Designing a minibinder against cytochrome c-554(548)

A phenylalanine lies between the two cysteines of the heme-attachment motif in cytochrome c-554(548) from Gammaproteobacteria, and it marks the site that this 63-residue minibinder faces. All structures and outcomes here are computed, with no experiment to confirm them.

Target sequence: MVSFCTNNHNVYNEWLIMTYLFNGFRTLTTAILLISAMSTNAYAMPKGDASKGEIKTPSCRFCHGSNGIAPQPSYPNLAGQQPQYLYDAMLAYTNDMRKGPMASMMKGQLQNLSTQDLADIAAYYSAMK

Starting binder: MSEEDRRLLRILLRLIRRRLRSPKANKYERMSLRVFARWFREQAEKGNFPAEFVRHIIERLRQ

Structure prediction before any mutation:
């Protein structure tokens, strides 16, 4: 039977290799989680407040109606739409991602509003029935 | 720009100015009204005056 000392060099190397692989796995796993956390927070909509949104929309109602139902078919209804959709649509106008004859009007109306303002407006219209 | 379009723009700007003097207008309405005034002037200068849209806004402002 071979002595316990004959493979002392190999056992030490295997332990170092296993430690190194374990630490590399933990480092890689930690990096992936941090990247994922950073990515998920980049575009999060602020929590909107519908009562604050009401204060922010008097002129929106000229085109989109007092109840979020547009009086003309060329203007979209806003009432009852998902708040994330309304928020993203408003951001798209401020970022020049939407085109059309009215796009510059919409951008002009929205460009000086904060992301919190847009979230509040989205909550206001999404809460309409 | 046609004479009708000049008349509509003049009416629109008068109504916007009247609304901006109202104590009922909050800061968001004031900001939005200034955007309307600037945008419609720009469309008139470009020759793209949207008369039907202007008539709609005039009607809303008269209320």
């Amino acid at each position: 039977m071979v002595s316990f000392c004959t493979n002392n060099h190999n056992v030490y190397n295997e332990w170092l290799i296993m430690t190194y692989l374990f630490n590399g796995f933990r480092t890689l796993t930690t990096a992936i989680l941090l990247i994922s956390a950073m990515s998920t927070n980049a575009y999060a909509m602020p929590k909107g407040d519908a009562s604050k949104g009401e204060i922010k929309t008097p002129s929106c109602r000229f085109c989109h109606g007092s109840n979020g139902i547009a009086p003309q078919p060329s203007y979209p209804n806003l009432a009852g739409q998902q708040p994330q959709y309304l928020y993203d649509a408003m951001l798209a106008y401020t970022n020049d991602m939407r085109k059309g004859p009215m796009a510059s009007m919409m951008k002009g109306q929205l460009q000086n509003l904060s992301t919190q303002d847009l979230a509040d407006i989205a909550a206001y219209y999404s809460a309409m029935k | 720009m046609s004479e009708e379009d000049r008349r509509l723009l003049r009416i629109l700007l008068r109504l916007i100015r009247r609304r901006l003097r109202s104590p009922k207008a909050n800061k968001y309405e004031r900001m939005s009204l200034r955007v309307f005034a600037r945008w419609f002037r720009e469309q008139a200068e470009k020759g793209n005056f949207p008369a039907e849209f202007v008539r709609h806004i005039i009607e809303r402002l008269r209320q």

That phenylalanine is the target's Phe62. In the starting model, the binder's second helix runs from target Ile55 and Leu113 toward Met102 and Met105, while its third helix lies against Phe62, Cys63 and Tyr75. Each candidate makes a single replacement in the parent sequence, meaning the best binder so far, and is compared with it.

Candidate 1. Binder Val35, in helix 2, rests against target Gly108 and Gln109; what does V35Q do? Prediction: The candidate scores level with the parent sequence, which stays. Glutamine keeps the Gly108 contact but leaves Gln109, suggesting that close packing by valine is not essential here.

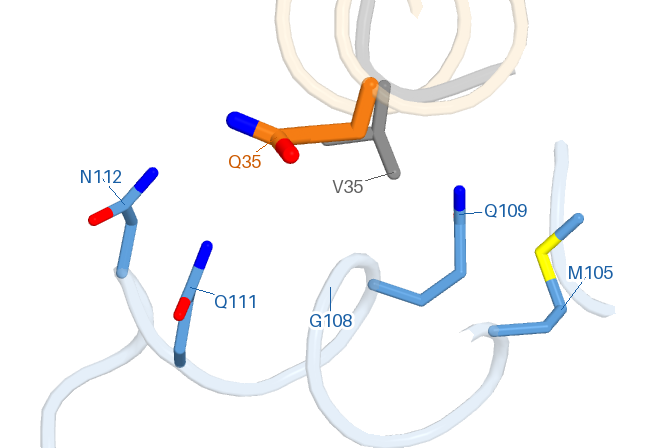
V35Q near target Gly108 and Gln109, with the old side chain in gray, the new one in orange and target residues in blue. In every panel, a dashed line is a polar contact in that particular model; a bond that most other predictions lack is treated as absent in the text.

Candidate 2. Binder Glu29, in helix 2, leans on target Pro58; what follows when E29Q removes its charge? Prediction: Little changes, and the replacement is set aside. Glutamine meets Pro58 too, so the contact probably depends on the side chain's shape more than its charge.

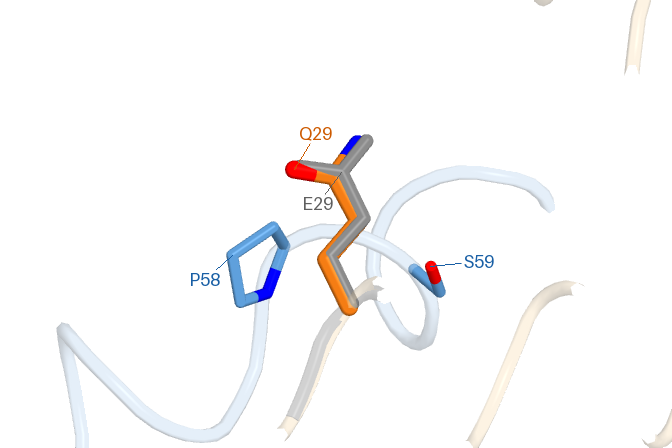
E29Q beside target Pro58 and Ser59.

Candidate 3. Binder Trp39, in helix 2, covers target Met102, Ser104 and Met105 and hydrogen-bonds to Ser104; how does W39T fare? Prediction: It underperforms the parent sequence in silico and is dropped. Threonine reaches only Met105, and a new contact between binder His56 and target Pro71 does not compensate. The short side chain seems unable to replace either the indole's broad face or its hydrogen bond.

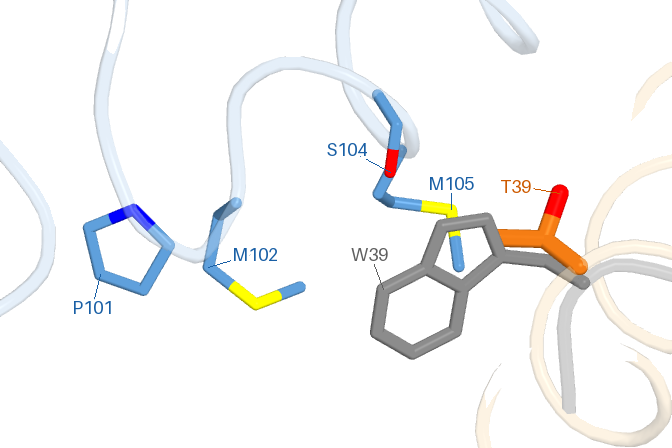
W39T with target Met102, Ser104 and Met105.

Candidate 4. Binder Tyr28, early in helix 2, lies against target Ile55, Lys56 and Leu113; what is the effect of W39's distant neighbor changing to alanine in Y28A? Prediction: The candidate scores far below the parent sequence and is discarded. The model cannot place the binder reliably, so no new contacts can be read. The ring probably anchors this end of the interface among nonpolar groups that a methyl cannot span.

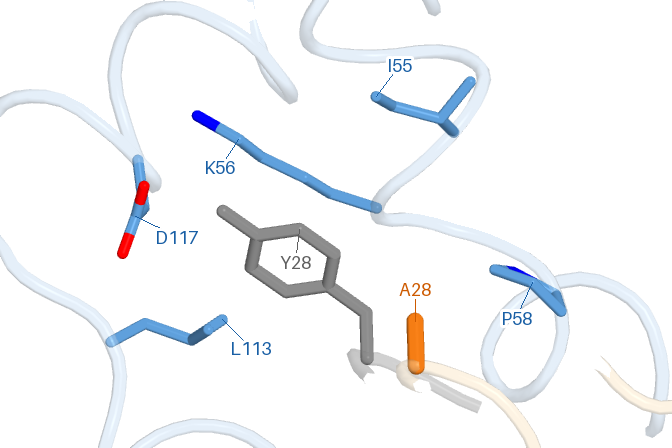
Y28A with target Ile55, Lys56 and Leu113.

Candidate 5. Binder His56, in helix 3, hydrogen-bonds to the backbone of target Phe62; where does H56N land? Prediction: It roughly ties with the parent sequence, which is retained. Asparagine loses that bond and only grazes target Gln72, so the bond appears dispensable in this setting.

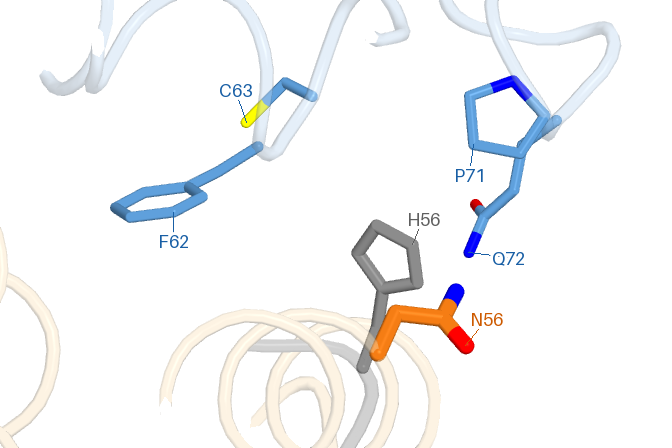
H56N near target Phe62, Pro71 and Gln72.

Candidate 6. Binder Ile57, in helix 3, brushes target Phe62 and Cys63; what happens when I57V trims a carbon from it? Prediction: The two designs perform alike, and isoleucine stays. Valine still skims Phe62, and the lost touch on Cys63 was probably too light to matter.

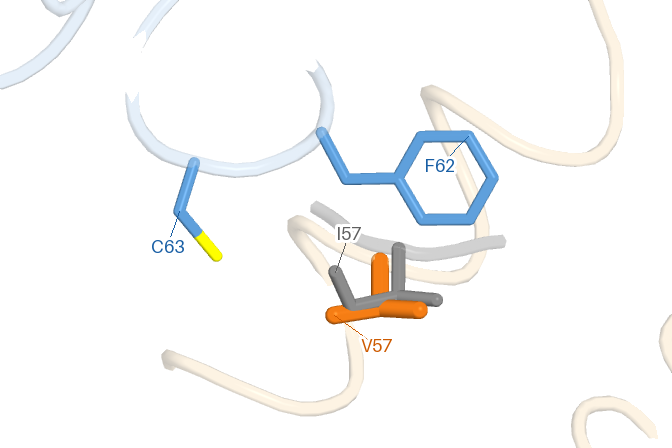
I57V beside target Phe62 and Cys63.

Candidate 7. Binder Arg60, in helix 3, lies on target Phe62; how does the nonpolar replacement R60I compare? Prediction: It scores about even with the parent sequence and is not adopted. Isoleucine also sits against the ring, so this contact does not seem to need a positive charge.

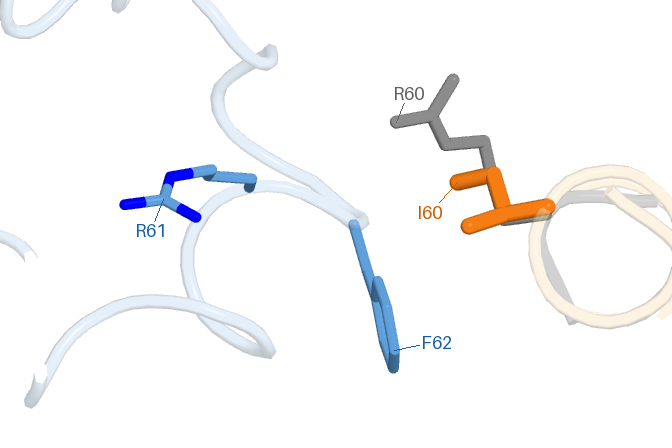
R60I next to target Arg61 and Phe62.

Candidate 8. What does Y28D do to the spot where binder Tyr28 meets target Ile55, Lys56 and Leu113? Prediction: The candidate underperforms by a wide margin in silico and is rejected. As with alanine, the binder's placement becomes uncertain. Aspartate might in principle pair with a lysine, but both results suggest that this patch depends on a large ring.

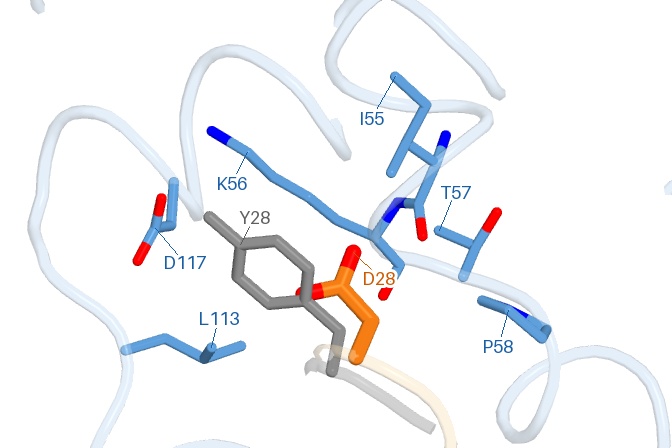
Y28D, laid onto the earlier design's pose, with target Ile55, Lys56 and Leu113.

Candidate 9. Binder Phe36, in helix 2, sits against target Phe62 and Met105; what comes of enlarging it with F36W? Prediction: No real difference emerges, so phenylalanine remains. Tryptophan keeps both partners, while binder Ser32 loses its hydrogen bond to target Ser59. There appears to be room for a bigger ring, but no net reward.

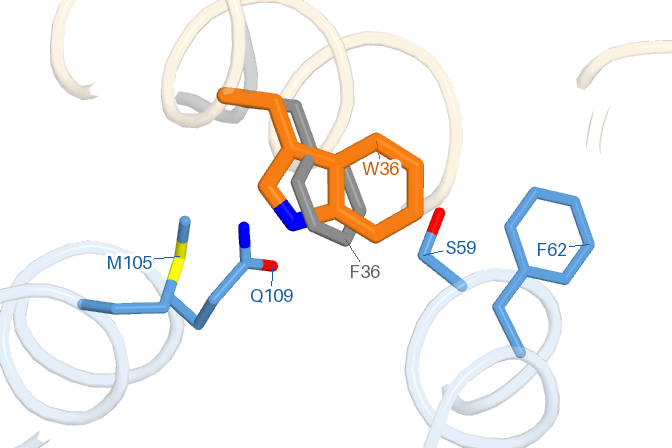
F36W with target Ser59, Phe62 and Met105.

Candidate 10. Binder Phe53, in helix 3, contacts target Cys63, Tyr75 and Met102; what does the added hydroxyl of F53Y bring? Prediction: The candidate matches the parent sequence without displacing it. Tyrosine keeps only Met102 and forms no hydrogen bond to the target. The contacts do not explain why the reduced packing costs nothing.

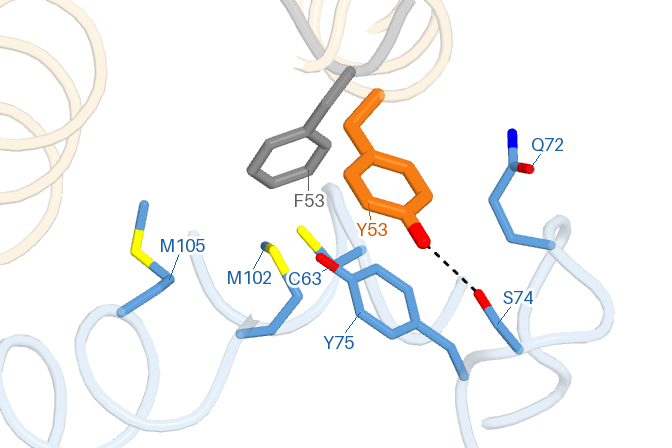
F53Y near target Cys63, Tyr75 and Met102.

Candidate 11. How does R60Q, with a neutral amide, perform where binder Arg60 rests on target Phe62? Prediction: It scores above the parent sequence and takes its place. Glutamine still lies on Phe62, and nearby binder His56 gains a hydrogen bond to target Gln72. Since isoleucine brought no gain, removing the charge is unlikely to be the whole reason; glutamine may help this stretch of helix settle against the target's loop.

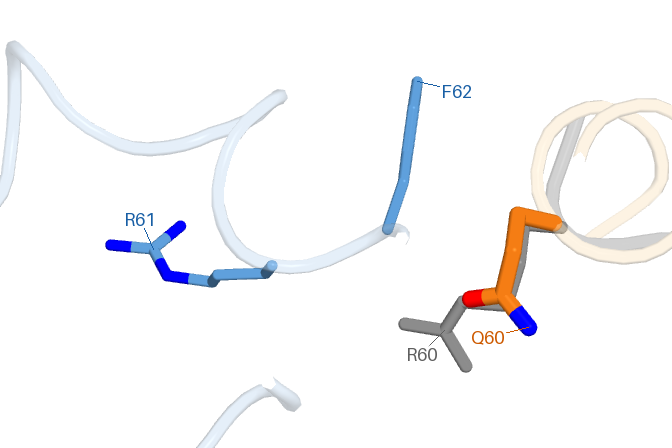
R60Q next to target Arg61 and Phe62.

Candidate 12. Binder Glu59, in helix 3, has no lasting contact with the target; what does the charge reversal E59R do? Prediction: The result is essentially unchanged, and glutamate is kept. Arginine just reaches target Gln72, so the position is probably too peripheral for its charge to count.

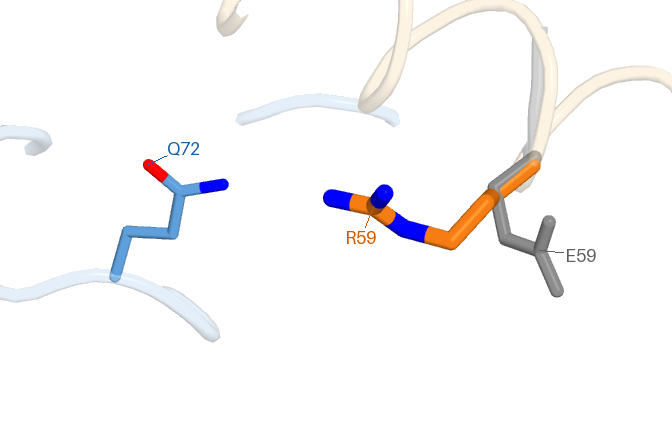
E59R near target Gln72.

Candidate 13. In the current parent sequence, binder Trp39 lies on target Met102 and Met105 and hydrogen-bonds to Ser104; how does another aromatic fare in W39F? Prediction: It scores below the parent sequence, so tryptophan stays. Phenylalanine holds only Met105 and cannot donate the hydrogen bond. Binder Phe53 also loses target Met105, and binder His56 loses target Gln72, hinting that the indole helps position helix 3 as well.

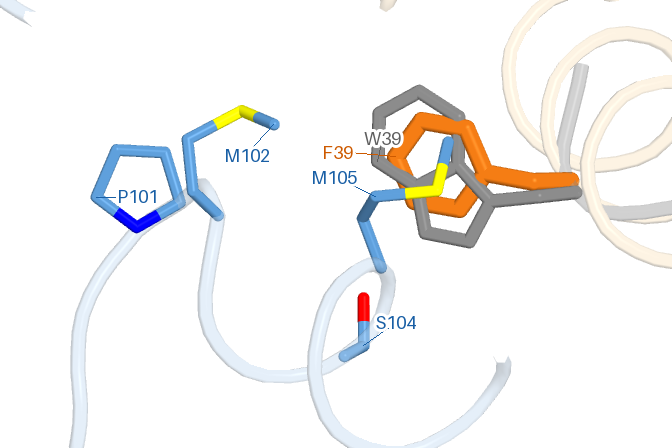
W39F with target Met102, Ser104 and Met105.

Candidate 14. Binder Phe36 now touches target Phe62, Met105 and Gln109; what is the result of F36A? Prediction: The parent sequence outperforms this candidate in silico and is retained. Alanine only skims Met105 and Gln109, while binder Phe53 and His56 lose their packing on target Met105 and Gln72, respectively. Given that tryptophan was tolerated, the position likely needs bulk to fill the space between Phe62 and Met105.

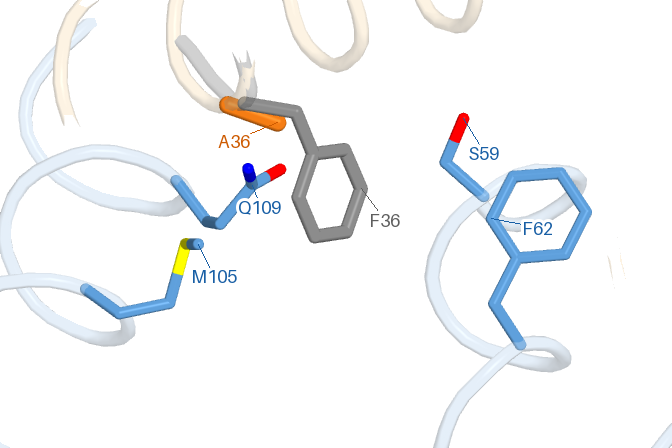
F36A with target Phe62, Met105 and Gln109.

Candidate 15. Binder Phe53 now contacts target Cys63, Tyr75, Met102 and Met105; what happens with the smaller, polar ring of F53H? Prediction: The candidate scores far above the parent sequence and is carried forward. Histidine packs against Tyr75 and Met102 and hydrogen-bonds to Tyr75, while binder Tyr28 gains packing on target Ile55. A well-placed ring nitrogen plausibly supplies a bond that phenylalanine cannot make and that tyrosine, tried in an earlier parent sequence, did not.

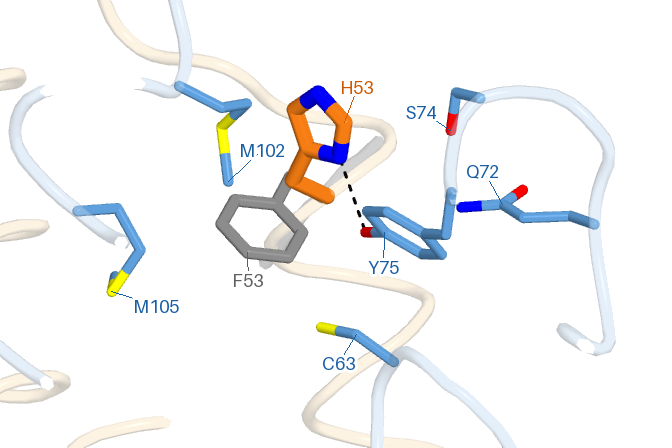
F53H near target Cys63, Tyr75 and Met102.

Candidate 16. With His53 in place, binder Trp39 covers target Met102, Ser104 and Met105 and hydrogen-bonds to Ser104; how does W39F do in this background? Prediction: Again it underperforms in silico and is left behind. This time phenylalanine keeps all the packing partners and lacks only the hydrogen bond. Every replacement tried here loses that bond, which points to the indole NH as an important feature, although ring size may also contribute.

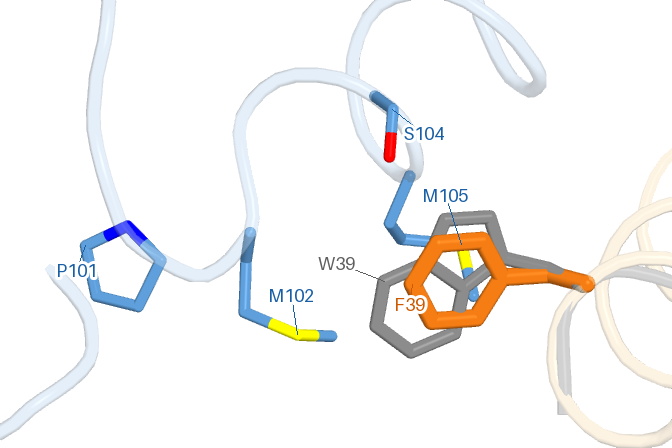
W39F in the His53 background, with target Met102, Ser104 and Met105.

Candidate 17. Binder Arg19, in helix 1, lightly touches target Phe62; what does R19N change? Prediction: The candidate is on a par with the parent sequence, and arginine remains. Asparagine makes no consistent contact with the target, suggesting that the original touch adds little.

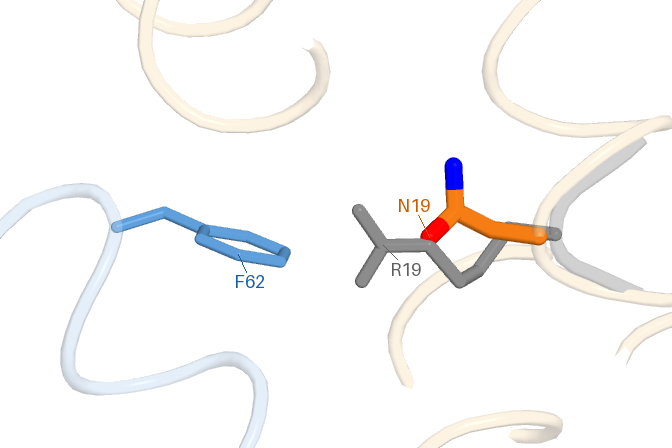
R19N near target Phe62.

Candidate 18. Binder Ser32, in helix 2, hydrogen-bonds to target Gln109 through both its backbone and its side chain; where does S32G come out? Prediction: It outperforms the parent sequence in silico and is adopted. The backbone bond survives, binder Tyr28 gains target Pro58, and binder Leu33 gains target Phe62, although binder Phe36 loses Gln109. Glycine usually destabilizes a helix, but here the missing side chain may let helix 2 sit closer to the target.

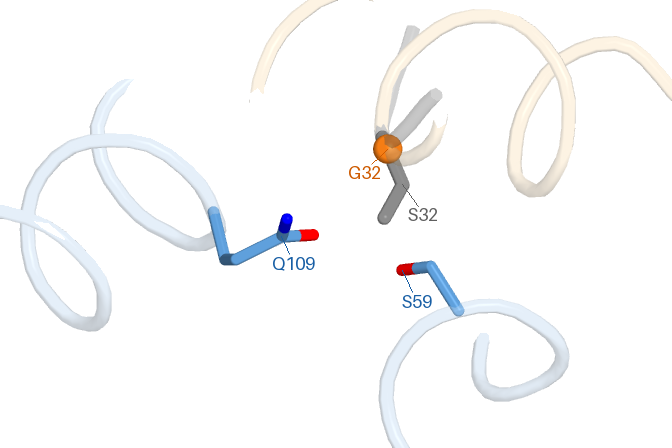
S32G with target Ser59 and Gln109.

The best design overall is candidate 18, which combines R60Q, F53H and S32G. It scores far above the starting binder, and its interface is modelled with confidence.

Final binder: MSEEDRRLLRILLRLIRRRLRSPKANKYERMGLRVFARWFREQAEKGNFPAEHVRHIIEQLRQ

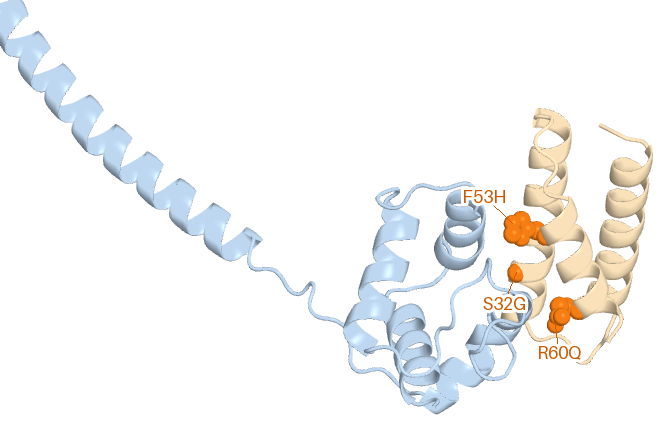
The final complex, with the target in pale blue, the binder in pale orange and the side chains that differ from the start as orange spheres.

For this target, the predictions favor large aromatic side chains along binder helix 2. Tyr28 lies against target Ile55, Lys56, Pro58 and Leu113. Phenylalanine or tryptophan at binder position 36 bridges target Phe62 and Met105. Binder Trp39 covers the target's Met102 and Met105 while hydrogen-bonding to Ser104. Between these rings, glycine is preferred to serine at binder position 32, where the backbone bonds to target Gln109.

On helix 3, the predictions favor well-placed polar groups: histidine at binder position 53 to bond with target Tyr75, and glutamine at 60 beside target Phe62. Binder positions 19, 29, 35, 56, 57 and 59 tolerate the single replacement tried at each, without gain. The changes to avoid are shrinking binder Tyr28 or making it acidic, which carries the largest predicted cost, cutting Phe36 down to alanine, and giving up the indole of Trp39, even for phenylalanine.